Reshaping a minibinder against a probable chorismate pyruvate-lyase

A tryptophan on a β-strand marks this site on a probable chorismate pyruvate-lyase from Gammaproteobacteria, with a methionine and several arginines around it. The binder was a helical protein of 64 residues. All structures and binding effects described here were computed, and none was measured.

Target sequence: MYALQPLGYHPKESNWQDYHHFTSSQLPGKVRPWLLDRGSLTQRLIKSSKGQFKVQVLSQQWQRPRLSEATLLGLQHREMAIIREVALLCAGQPWVFARSVIPASSLVGRLRRLRKFNDSSLGEMLFRDPSMRRYPFQIAAIDGQSPQLPASMQASGQLWGRRCRFELAARPIMVSEIFLPDFIP

Starting binder sequence: NDDDDEEKKIRIAAEILKDILDKYLYKGKSEEELIEYAREKTKETGNEEALEELIEIIKEIFSQ

In the starting model, the binder's first helix laid I10 against target V108 and G109, L17 against target A104, and L21 against target W62 and M80. The following loop brought binder Y24 and L25 to that same methionine. From the third helix, binder I57 and I61 rested on target W62, while E53, E56 and E60 formed salt bridges with target R115. Each design was made from the best design so far and compared with it.

1. K18Y lowered predicted affinity. The binder's lysine had only grazed target E79, and with tyrosine the complex could not be modelled reliably. Losing a positive charge near that glutamate may have mattered, but so faint a contact explained little. K18 stayed.

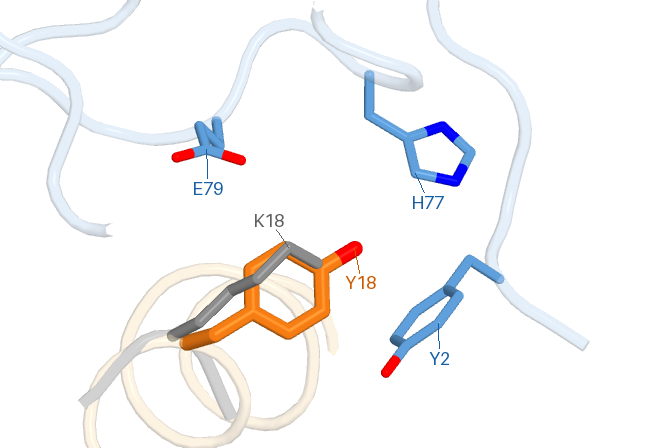
K18Y on the earlier pose, near target Y2, H77 and E79, with the old side chain gray, the new one orange and target residues blue. Only one of the repeated predictions is pictured each time, with dashes for its possible hydrogen bonds; a bond that most other predictions lack is treated as absent in the text.

2. With E56W and Q64W together, predicted affinity fell sharply. Binder E56 had paired with target R115 and K116, while Q64 had lain against target Q61 and W62 and hydrogen-bonded to the W62 backbone. No dependable binding arrangement emerged. Bulky rings may have fitted these polar positions poorly, though neither change could be blamed alone, and both were dropped.

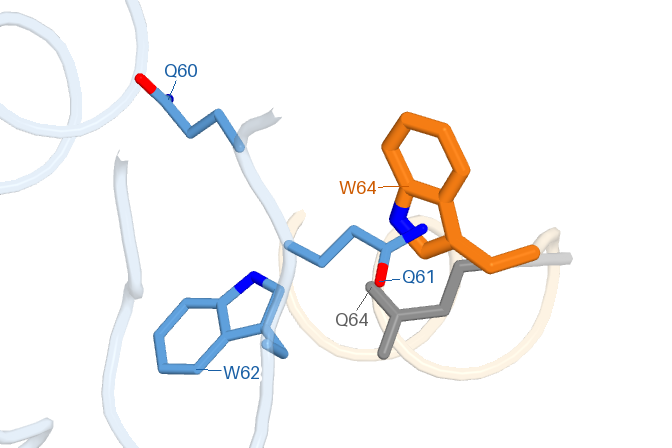
Q64W on the earlier pose, beside target Q60, Q61 and W62.

3. The pair K18H and E53D brought a fall in predicted affinity. The histidine hydrogen-bonded to target R64 and touched H77, and the aspartate kept the salt bridge to target R115 while adding one to R112. But the binder shifted: its L17 gained target W62 and M80, while L21 lost W62, L25 lost M80 and I57 lost R115. The new contacts apparently did not repay the disturbed packing, and neither change was kept.

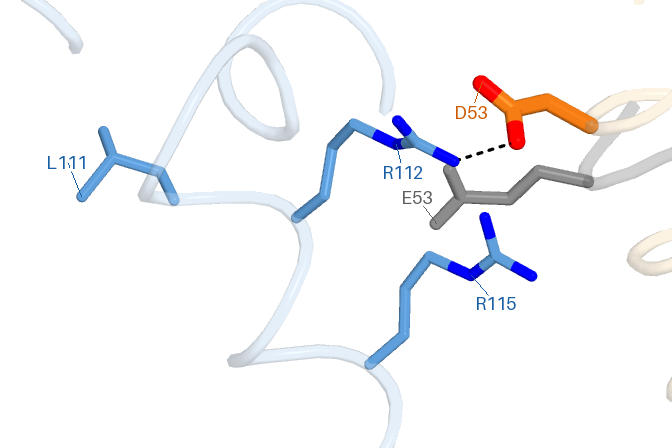
E53D with target L111, R112 and R115.

4. E56Q left predicted affinity about level. Neutral glutamine in the helix's third segment of the interface gave up the salt bridges to target R115 and K116 and merely brushed both residues. Those bridges therefore seemed to contribute little, perhaps because binder E53 and E60 already served R115. The glutamate remained.

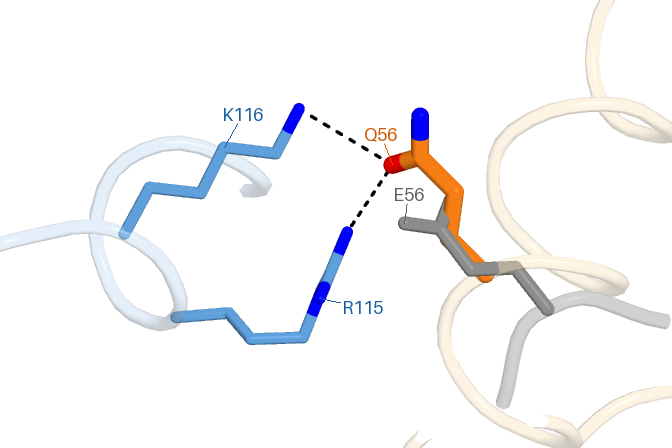
E56Q beside target R115 and K116.

5. Predicted affinity dropped steeply with L17K and I57F. Binder L17 had covered target A104, and I57 had sat against target W62 and R115; the variant could not be placed with confidence. A charge on the nonpolar face or a ring crowding the tryptophan could each have been responsible. Both changes were discarded.

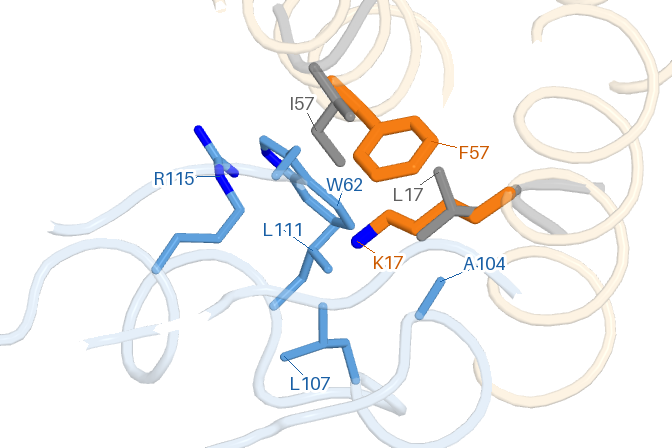
L17K and I57F on the earlier pose, among target W62, A104, L107, L111 and R115.

6. Combining E56I with E60N caused a large fall in predicted affinity. Both binder glutamates had formed salt bridges with target R115, and E60 had also hydrogen-bonded to target W62. The new complex was too uncertain to interpret. Since position 56 had tolerated losing its charge, suspicion fell on E60N, although isoleucine at 56 was never tested alone. The pair was set aside.

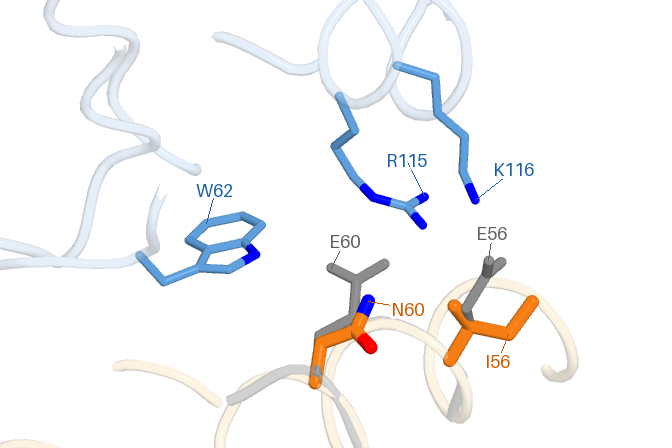
E56I and E60N on the earlier pose, facing target W62, R115 and K116.

7. E56D made no appreciable difference to predicted affinity. The shorter acid hardly reached target R115 and made neither of the old salt bridges. As with glutamine, this suggested that binder position 56 was peripheral. The starting sequence was still the best design so far.

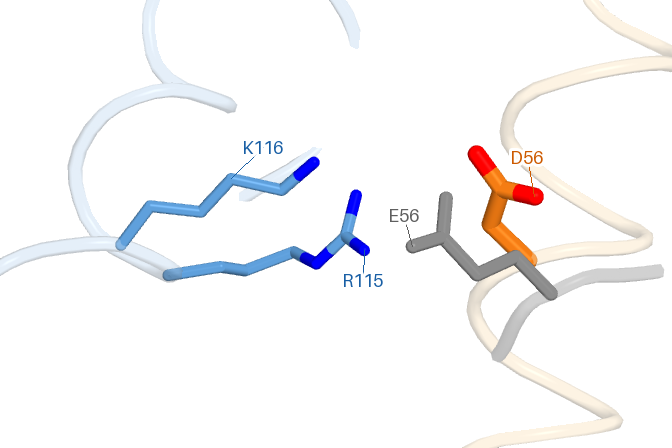
E56D next to target R115 and K116.

8. L21M raised predicted affinity. The binder's methionine preserved leucine's contacts with target W62 and M80 and also reached A104, while binder Y24 picked up target L7. A longer, unbranched side chain probably adapted better to this nonpolar patch. M21 was carried forward.

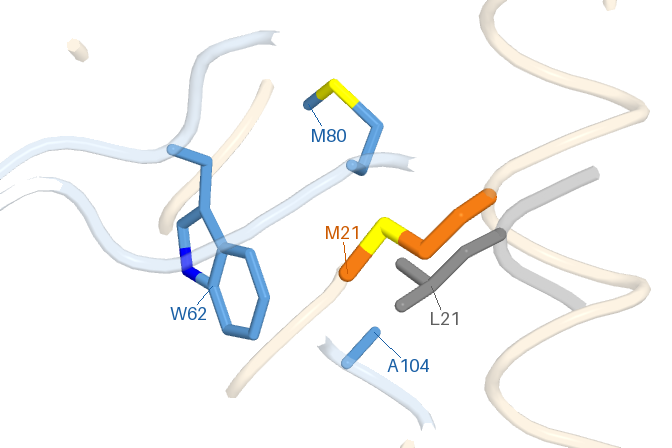
L21M against target W62, M80 and A104.

9. When L25W and I57Q were introduced, predicted affinity fell a long way. Loop residue L25 of the binder had lain on target R64 and M80, and I57 had been part of the cover over target W62. The modelling settled on no convincing complex. Excess bulk in the loop and an amide against the tryptophan were both plausible causes, and neither change was retained.

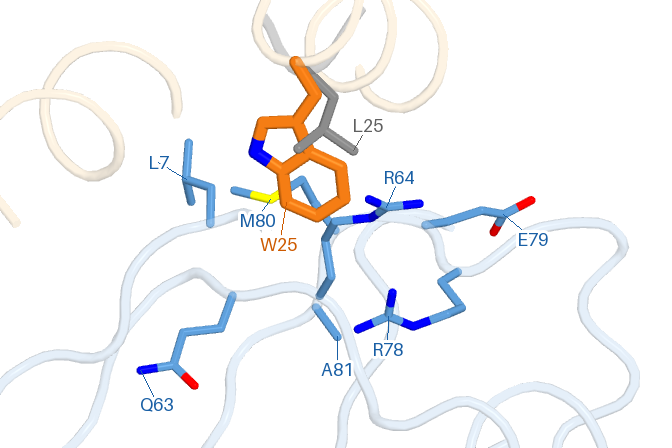
L25W on the earlier pose, near target R64, E79 and M80.

10. Predicted affinity rose with A14V. The alanine in the binder's first helix had touched target V108; in a shifted pose, valine met target E79, A104 and S105. Binder E7 gained a salt bridge to target R171, I10 reached S105 and L17 reached W62, although L17 and M21 left A104 and Y24 left M80. The extra methyl groups seemed to seat the helix more favorably. This design, with V14 and M21, became the best so far.

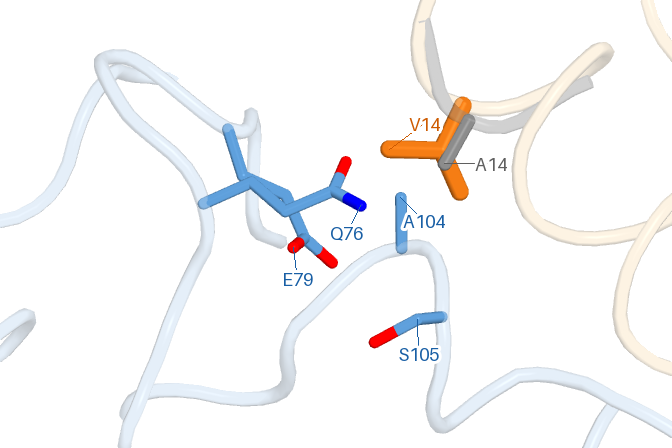
A14V, with the old binder laid onto the new pose, near target Q76, E79, A104 and S105.

11. M21T with E56Y sent predicted affinity sharply down. Threonine hydrogen-bonded to target R64 and still touched M80 but no longer W62, while tyrosine replaced the salt bridge to target R115 with simple packing. The binder moved, and although its I61 gained target M80 and Q64 gained W62, V14 lost A104, L17 lost W62 and E60 lost its hydrogen bond to W62. Weaker engagement of the tryptophan was a likely cause. Both changes were abandoned.

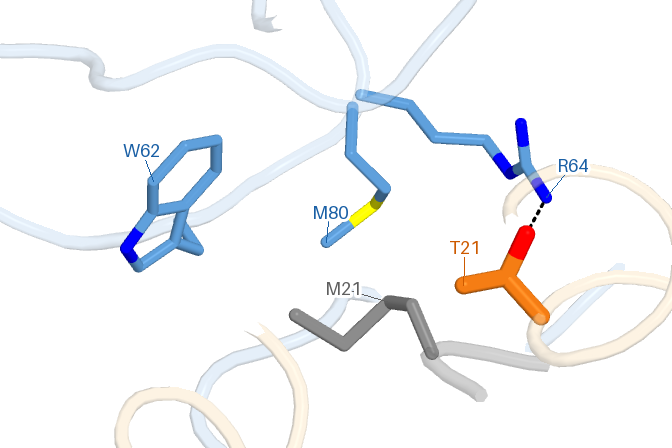
M21T with target W62, R64 and M80.

12. For Y24F, the fall in predicted affinity was large. The binder's loop tyrosine had by then no consistent contact with the target, whereas phenylalanine touched target L7. The contacts did not explain why removing a hydroxyl cost so much. Y24 stayed.

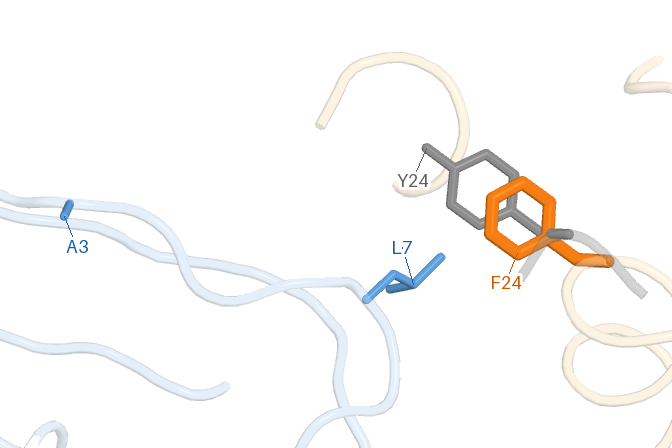
Y24F near target A3 and L7.

13. V14H reduced predicted affinity severely. Histidine hydrogen-bonded to the backbone of target A104 and lay against A104 and L107, but gave up valine's contacts with E79 and S105. Binder E7 gained target V108 and K18 bonded to Q76, yet I10 lost S105 and binder R11 came close to the like charge of target R171. The position appeared to suit a compact nonpolar group better than a polar ring, and valine was kept.

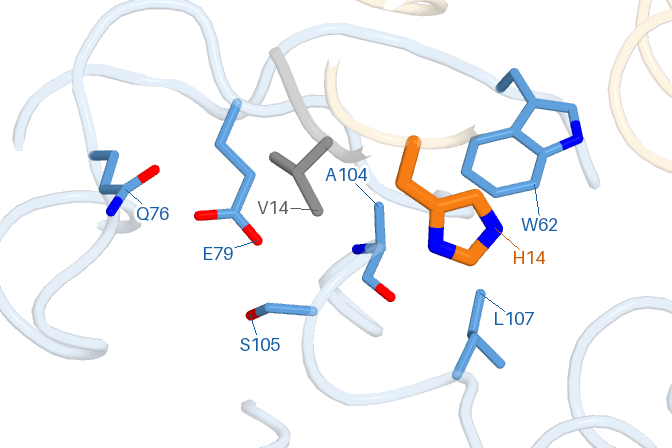
V14H among target E79, A104, S105 and L107.

14. M21Q and I57L together produced a rise in predicted affinity. Glutamine left target W62, hydrogen-bonded to the backbone of A3 and lay along L4, R64 and M80, while leucine maintained isoleucine's contact with W62. The pose shifted: binder D4 paired with target R171, and E6 met V108 and bonded to the G109 backbone, as I10 lost S105 and V108 and V14 lost A104. Anchoring to the target's N-terminal segment may have helped, but the two changes were not separated. Both were carried forward.

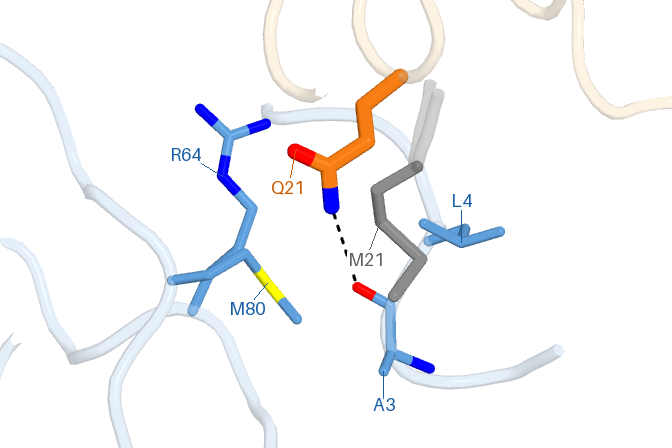
M21Q, with the old binder laid onto the new pose, beside target A3, L4, R64 and M80.

15. Predicted affinity fell heavily with I10E. The binder's isoleucine had rested on target A104, and the glutamate variant yielded no trustworthy placement. An alanine methyl offers nothing to a carboxylate, so the change probably exchanged hydrophobic contact for the cost of stripping water from a charge. I10 remained.

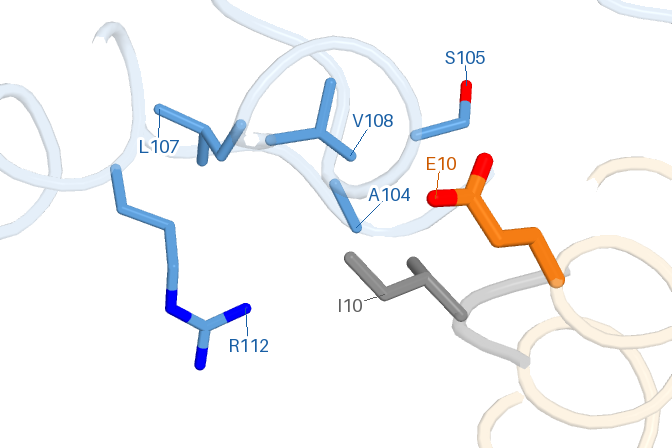
I10E on the earlier pose, near target A104, S105, V108 and R112.

16. Q21V led to a steep fall in predicted affinity. Binder Q21 had bonded to the backbone of target A3 and contacted L4, R64 and M80; with valine, the binder's position was unresolved. Valine lacks both the reach and the amide, and like threonine it branches at the β-carbon, which suggested that short, branched side chains fitted poorly here. Glutamine was retained.

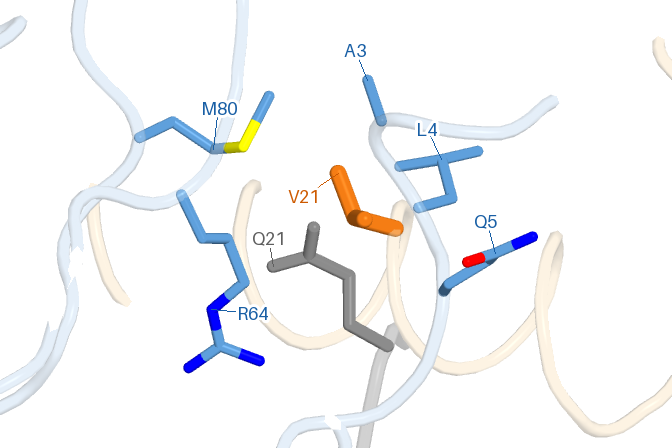
Q21V on the earlier pose, facing target A3, L4, R64 and M80.

The best design overall was design 14, which differed from the start by A14V, L21Q and I57L. Its predicted affinity was far higher than the starting binder's, and its interface was modelled with confidence.

Final binder sequence: NDDDDEEKKIRIAVEILKDIQDKYLYKGKSEEELIEYAREKTKETGNEEALEELIELIKEIFSQ

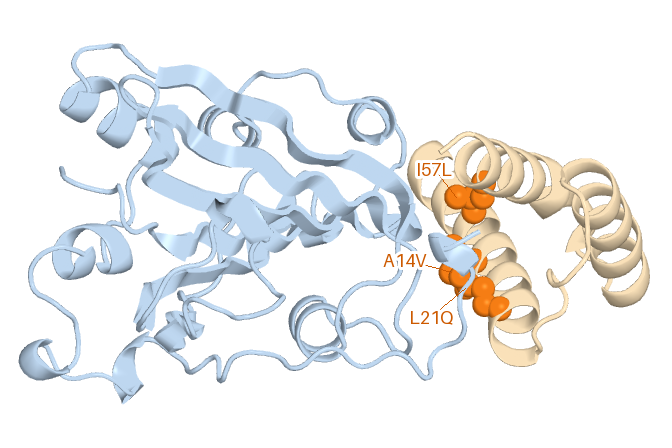
The final complex, with the target pale blue, the binder pale orange and side chains that differ from the start as orange spheres.

The predictions favored a nonpolar center, with binder L17, L57 and I61 covering the patch formed by target L4, W62 and M80. They also favored isoleucine at binder position 10 against target A104, a compact valine at 14, and a long, unbranched side chain at 21, either methionine or, alongside L57, glutamine reaching the target backbone.

Around that center, the best model matched the target's arginines with acids: binder D4 and E7 at R171, D22 at R64, and E6, E53, E56 and E60 at R112 or R115. Binder E60 and Q64 also hydrogen-bonded to target W62. Most of these contacts were not tested individually, and the charge at 56 appeared dispensable in the starting design.

On the binder, the predictions argued against glutamate at 10, histidine at 14, tyrosine at 18, short β-branched residues at 21 and phenylalanine in place of Y24. Lysine at 17, tryptophan at 25 or 64, large hydrophobic groups at 56, phenylalanine or glutamine at 57, and asparagine at 60 were disfavored only in pairs, so they warranted caution on weaker evidence.